# Tuning a nanobody against ribonuclease E inhibitor RraB

The target is ribonuclease E inhibitor RraB from Antarcticibacterium, possibly a single domain of it: MKYLNRIVISLFKSLGGNMMEKHPITHWFYFQEKKDLLKFEVHMNQIGFSTMGKDLERKSANDKFLLIVGRVEKLNEDSINFDTEDFIEIAAEYRGEYDGWETQIDN

The starting nanobody, numbered sequentially along its chain, is: QVQLQESGGGLVQAGGSLRLSCAASGIDSKDNVMAWYRQTPGKQRERIAIIANRRMTLYVDSVKGRFTISRDDAKNTMYLQMNSLIPEDTAVYYCNLLEIVNETVDEFWGRGTQVTVSS

Backbone model:
Amino acid sequence: MKYLNRIVISLFKSLGGNMMEKHPITHWFYFQEKKDLLKFEVHMNQIGFSTMGKDLERKSANDKFLLIVGRVEKLNEDSINFDTEDFIEIAAEYRGEYDGWETQIDN
Amino acid sequence: QVQLQESGGGLVQAGGSLRLSCAASGIDSKDNVMAWYRQTPGKQRERIAIIANRRMTLYVDSVKGRFTISRDDAKNTMYLQMNSLIPEDTAVYYCNLLEIVNETVDEFWGRGTQVTVSS
């Protein structure tokens, strides 16, 4: 994940992304059980992430429950590396899976 | 060895749509970035869309809102859905892969597929 994040951030810069501005960054999580997703959601909300989307009816392609959380922040390599490593571990504690992050270039 | 093959190019009227595919084989690492590039005669090849994993996508302004990149990991296939095509989109479209193995980045290219948008 660390080298992948660095490459994507480098590409964000090369396409005209502004590293000094805050951007909406979303993080995607999958769960087998609704109860685990809901407990995880509470935890993520408590540490500063807002719920951006939720699928409790298994409409996702992998037949799992989906949680999307996000916040507005600067796209910084050290911060995103810390978050993605941390989210892999925290999601696993709730028997979930971290699927990665998304942002868009505002040009 | 990684091999990439594009398909889905062709001739289309302005305002129309095309879907390009890039079938990939021989990928050794889950840590990879796929991209679409395009090139018109006399110009340098330009990167227009990027996907890392299934979620991390980036687009240049000229295609944002009109093109959508996606990938199906089960098929090792990347797609480019191109809508609202204009004559300026006429180019050879190339599939590109960056693969990360043991902190080394390797780059691979497809042969390209021609897209022609008529007015």

Every structure and outcome here comes from prediction, and no affinity has been measured.

## CDR2 and CDR3 beside the target helix

With M56->F/Y59->F applied in round 1, binding to the target is presumably reduced. In CDR2, M56 rests against target L4 and W101, while Y59 only grazes target I105. A rigid ring may fit poorly where flexible methionine sits, but the variant cannot be placed reliably, so either swap could be responsible.

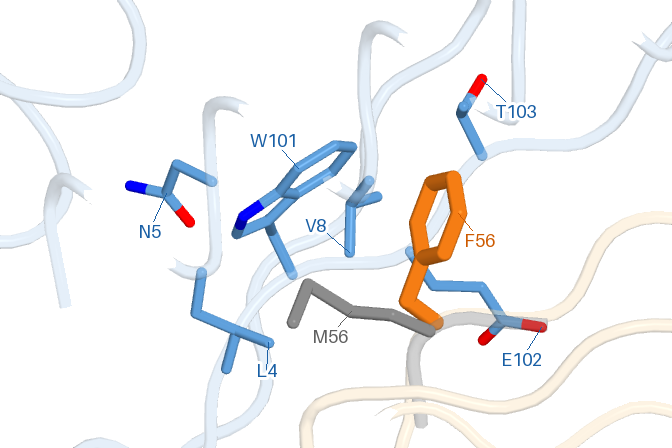
M56->F near target L4, V8 and W101, with the old side chain gray, the new one orange and target residues blue. Each close-up shows one of several predicted models, with close polar atoms joined by dashes; the text counts only contacts that most of the models share.

Round 2 alters the binder by I50->Y/E103->Q, and its predicted grip loosens. I50 in CDR2 lies on the target's helical L11 and L15, and E103 in CDR3 hydrogen-bonds to target Y3. One swap adds bulk and the other removes a charge, and no dependable pose remains to tell their effects apart.

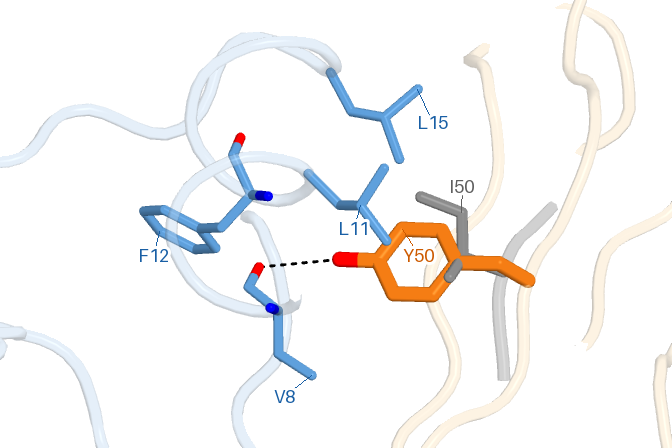
I50->Y beside target V8, L11, F12 and L15.

In round 3, V101->L/E103->G is expected to leave binding about as is. Neither valine nor leucine at CDR3 position 101 keeps steady contact with the target. Glycine gives up the hydrogen bond and most of the packing with target Y3, which suggests that this contact is dispensable. The starting design remains the running best.

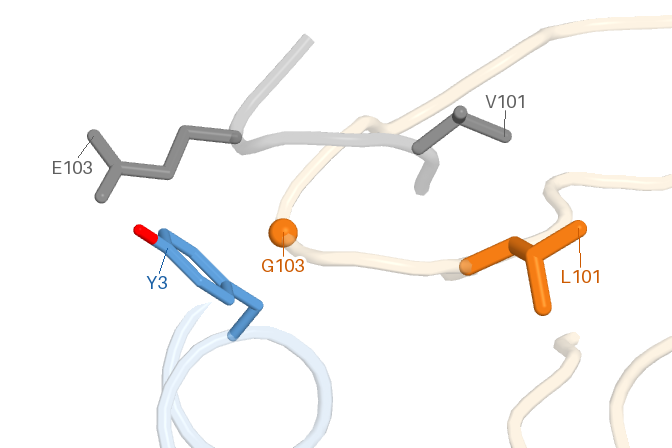
V101->L/E103->G with target Y3.

Due to D31->S/L98->E in round 4, the modelled interaction is undermined. D31 in CDR1 just brushes target L4, as L98 in CDR3 does target I7. The new pose is uncertain, though a carboxylate near the greasy helix could be costly.

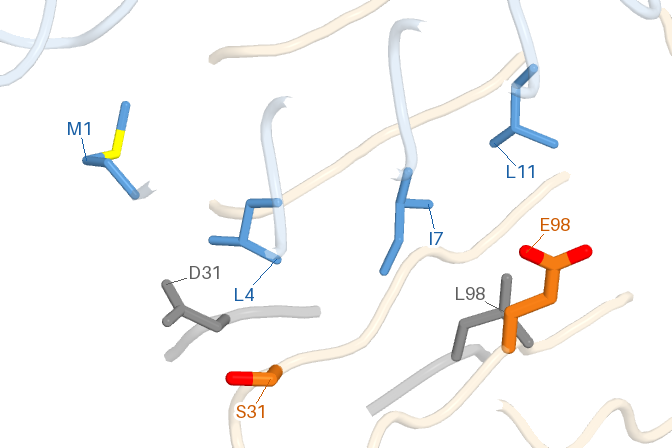
D31->S/L98->E near target M1, L4, I7 and L11.

## Around the target's D99 and Y3

With R54->L/L98->N applied in round 5, binding presumably drops. The binder's R54, in CDR2, forms a salt bridge with target D99, which leucine cannot do. Position 98 also turns polar again, so there are two possible causes and no trustworthy complex to judge them by.

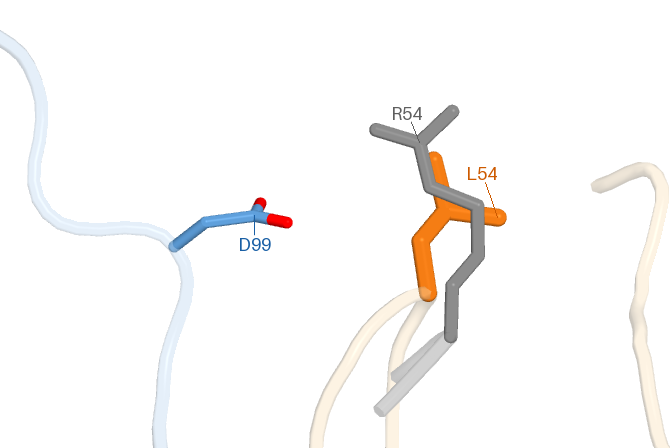
R54->L with target D99.

Round 6 brings R54->N/E103->F, and the predicted hold slackens without a clear pose. Asparagine is polar, but it is short and neutral, a poor substitute for arginine opposite target D99. Since the binder can spare E103's hydrogen bond to target Y3, the lost salt bridge or the new phenyl ring is the likelier cause.

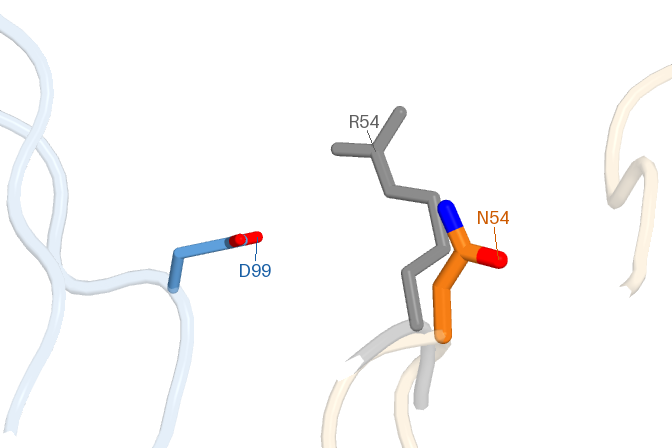
R54->N opposite target D99.

I50->Y/I100->W, in round 7, is expected to weaken binding. The binder's I50 covers target L11 and L15, and I100 in CDR3 nestles against target Y3 and I7. Two large rings at once may crowd the helix, though the placement is too doubtful to show it.

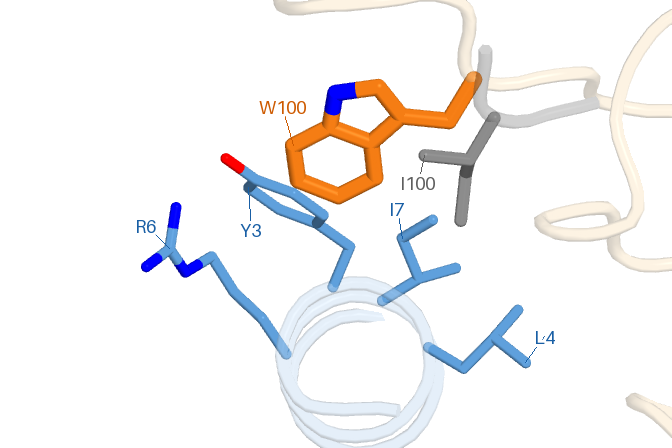
I100->W near target Y3, L4, R6 and I7.

Due to R54->E/I100->F in round 8, the computed interaction suffers. Glutamate replaces the attraction to target D99 with likely repulsion, and another aromatic takes isoleucine's place beside target Y3 and I7. The model finds no convincing arrangement, and neither swap can be blamed alone.

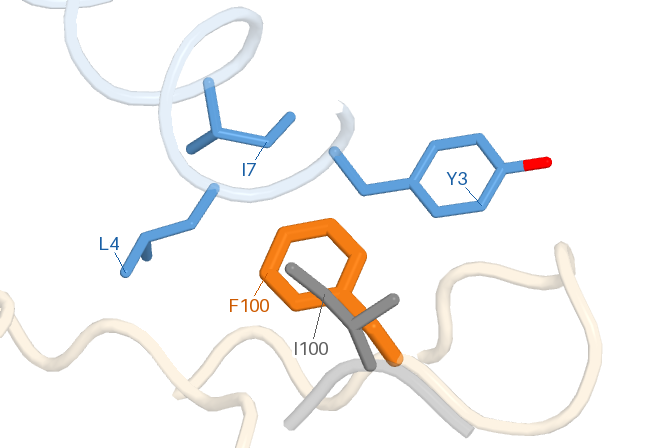
I100->F beside target Y3, L4 and I7.

## The target strand and the rim of the site

With N32->M/T57->R applied in round 9, binding is presumably maintained. CDR1 position 32 skims target L4 with either side chain. T57 in CDR2 lightly meets target E102 and T103, whereas arginine finds no lasting partner, even with that glutamate nearby. Elsewhere, binder M56 trades target L4 for V8, and binder R47 and L58 lose their packing on target L11 and F12 respectively. The running best is unchanged.

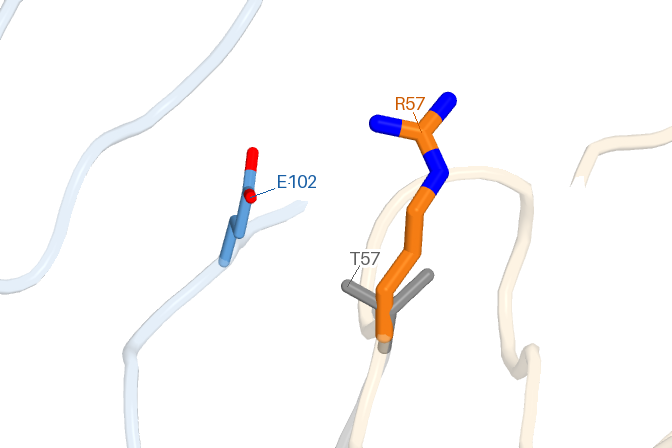
T57->R near target E102.

Round 10 changes the binder by R55->L/E103->W, and its modelled grip loosens. R55 in CDR2 both leans on target W28 and pairs with target D99. Leucine might supply packing but has no charge, while tryptophan brings bulk to the position facing target Y3. Neither new side chain can be located with confidence.

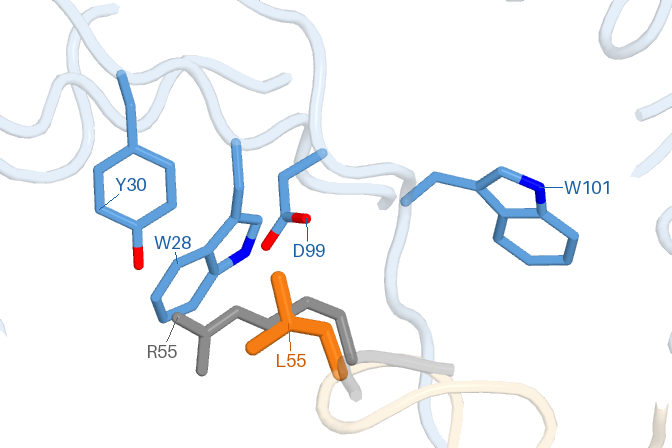
R55->L among target W28, Y30, D99 and W101.

In round 11, D31->W/Y59->I is expected to weaken binding. The original residues make only glancing contact, binder D31 with target L4 and binder Y59 with target I105. The variant has no reliable pose, and such light contacts do not explain the loss.

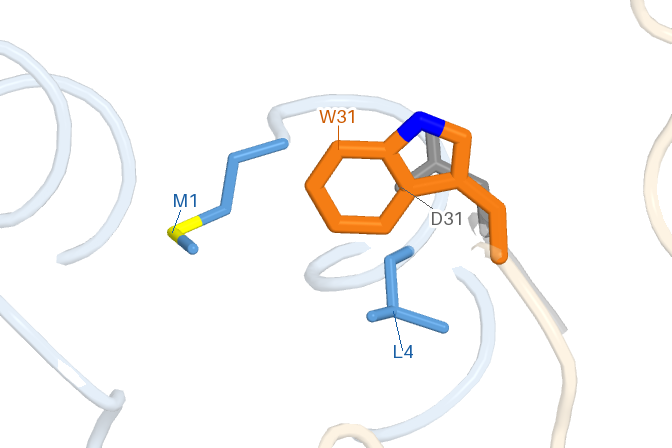
D31->W near target M1 and L4.

## CDR2 between helix and strand

Due to R55->L/L58->R in round 12, the predicted interaction is undermined and the pose becomes doubtful. Binder position 55 again loses its salt bridge to target D99. L58, also in CDR2, sits among target V8, F12 and I105, a nonpolar patch where arginine's charge would probably go unpaired.

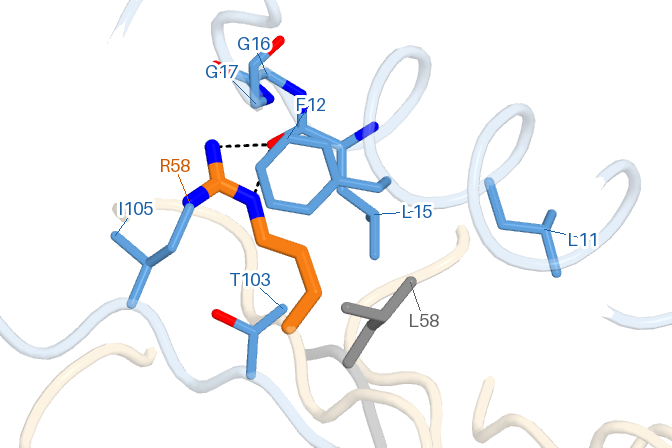
L58->R near target L11, F12, L15 and I105.

With I50->R/V105->L applied in round 13, binding is presumably reduced. The binder's V105, in CDR3, hardly reaches target I7, while its I50 lies directly on target L11 and L15. Putting a charge against two leucines is the more obvious suspect, although no firm pose supports that reading.

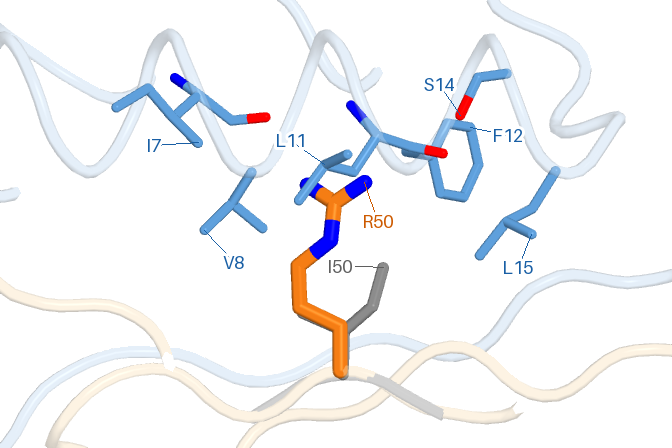
I50->R, overlaid on the earlier design's pose, beside target L11, F12 and L15.

Round 14 introduces A52->V/L58->E, and the computed hold weakens. Valine enlarges a CDR2 residue that just reaches target V8, and glutamate replaces the leucine against target V8, F12 and I105. The complex is again poorly defined. Position 58 has now lost with either charge, consistent with a need for a hydrophobic side chain.

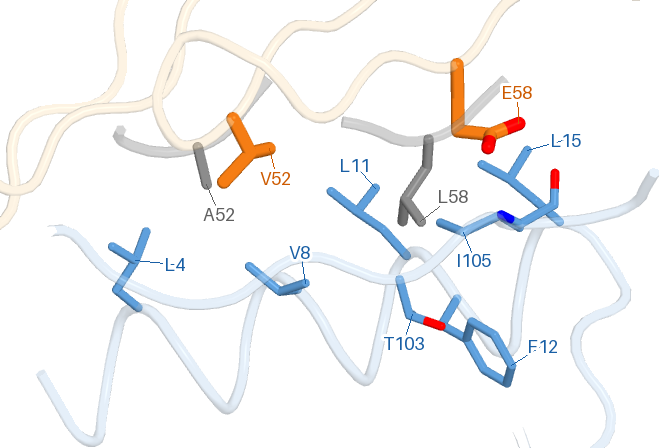
A52->V/L58->E near target V8, L11, F12 and I105.

N53->G/M56->I, in round 15, is expected to improve binding. N53 in CDR2 brushes target M1, L4 and D99, and glycine keeps only a trace of the L4 contact. Isoleucine retains methionine's packing on target L4 and W101 and adds target V8. Binder R55 also gains a backbone hydrogen bond with target W101.

Glycine may let the loop settle against the strand while branched isoleucine fills the space beside the helix, but their shares cannot be separated. The gain comes even though framework R47 lets go of target L11 and S14, and binder E103 stops packing on target Y3. Both swaps enter the running best.

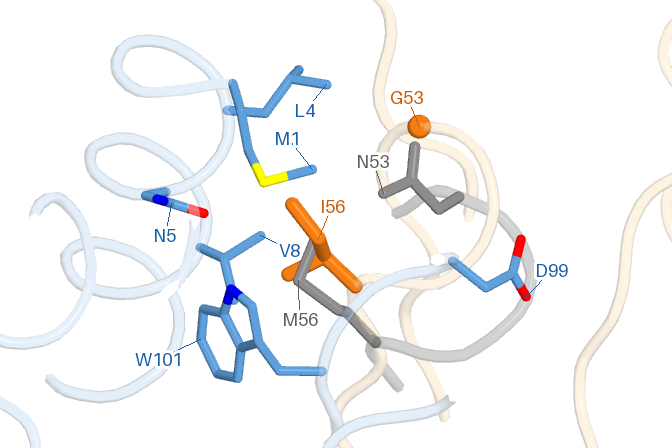
N53->G/M56->I among target L4, V8, D99 and W101.

Due to I56->W/L58->I in round 16, the modelled interaction is severely undermined, leaving no credible pose. In the running best, I56 fits against target L4, V8 and W101, and L58 against target V8, F12 and T103. Tryptophan may be too large, or moving the branch point at position 58 may spoil the fit. Both swaps are hydrophobic, so shape appears to matter too.

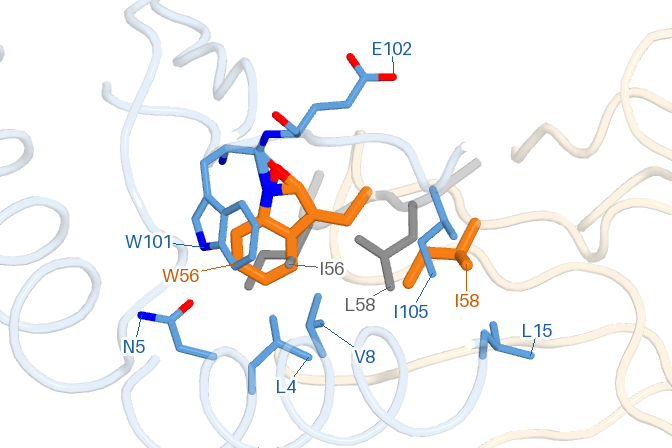
I56->W/L58->I near target L4, V8, W101 and I105.

With N32->F/I50->Y applied in round 17, binding is presumably enhanced. In the running best, I50 packs only against target L11, and the longer tyrosine spans both L11 and L15. F32 has no consistent target contact, where N32 grazed target L4, and binder K64 loses its contact with target Q104. Both swaps are carried forward.

I50->Y was also part of the losses in rounds 2 and 7. Its value may depend on the reshaped CDR2, the partner swaps may have caused those losses, or F32 may be helping indirectly here.

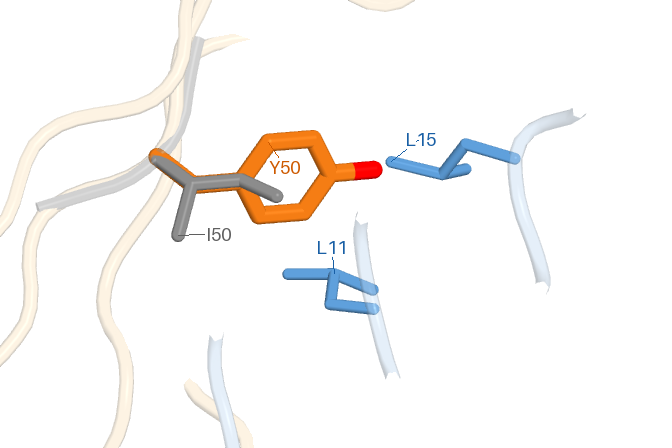
I50->Y against target L11 and L15.

Round 18 alters the binder by I56->L/Y59->F, and its predicted grip loosens sharply. Leucine branches differently from the isoleucine that meets target L4, V8 and W101. Binder Y59 now lies along target E102 and Q104, with backbone hydrogen bonds to target T103 and I105. Phenylalanine could in principle keep those bonds, and with the pose unresolved, the contacts do not explain so large a loss.

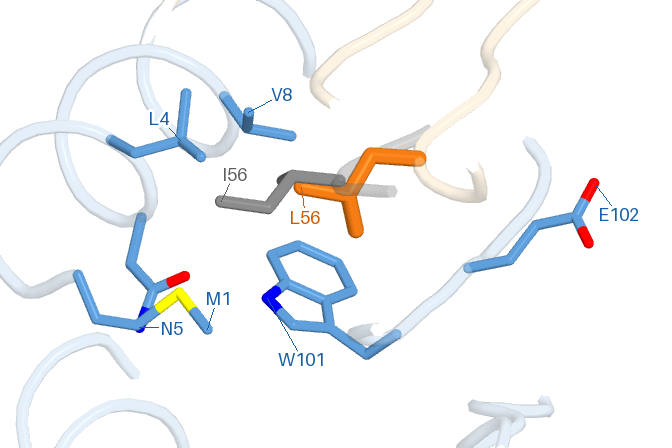
I56->L near target L4, V8 and W101.

In round 19, L58->F/Y59->P is expected to weaken binding greatly. The binder's L58 is enclosed by target V8, L11, F12, T103, Q104 and I105, which may leave little room for a ring. Proline lacks the backbone NH of Y59, so it probably disrupts the pairing with target T103 and I105. No reliable complex emerges.

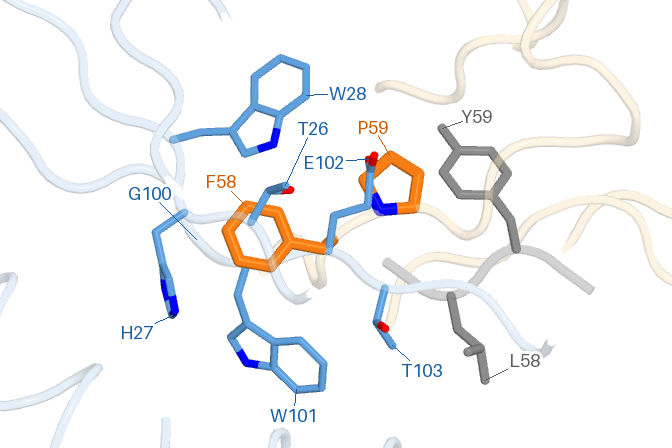
L58->F/Y59->P, overlaid on the earlier design's pose, with target W28, W101, E102 and T103.

## What the target asks of a binder

The overall best is the round 17 design, carrying N32->F/I50->Y/N53->G/M56->I. Its predicted binding is far better than that of the start, with moderate confidence in the modelled interface.

Its sequence is: QVQLQESGGGLVQAGGSLRLSCAASGIDSKDFVMAWYRQTPGKQRERIAYIAGRRITLYVDSVKGRFTISRDDAKNTMYLQMNSLIPEDTAVYYCNLLEIVNETVDEFWGRGTQVTVSS

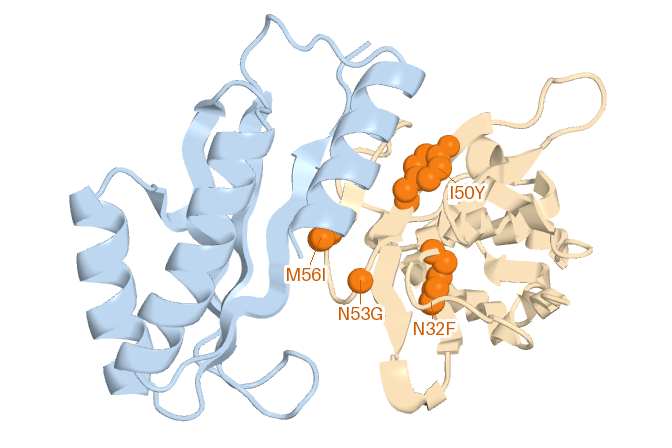
The whole final complex, with the target pale blue, the binder pale orange and side chains that differ from the start as orange spheres.

The predictions favor an interface carried by CDR2, whose backbone pairs with the target strand. Binder R55, T57 and Y59 make backbone hydrogen bonds along target W101, T103 and I105, and T57 also bonds to target E102. Glycine at binder position 53 accompanies this arrangement. Arginines at binder positions 54 and 55 suit the acidic patch, with both reaching target D99 and R54 also reaching target E97.

Against the target helix, the models prefer well-fitted hydrophobic surfaces: the binder's I56 on L4 and V8, its L58 on V8, L11 and F12, its Y50 across L11 and L15, and its I100 on I7. Binder E103's hydrogen bond appears optional.

The predictions argue against removing either arginine, placing charges at binder positions 50, 58 or 98, and using aromatics at 56, 58 or 100. Every variant that replaces Y59 also loses, and proline is especially ill suited to the strand pairing. Because all swaps come in pairs, each of these preferences remains an inference.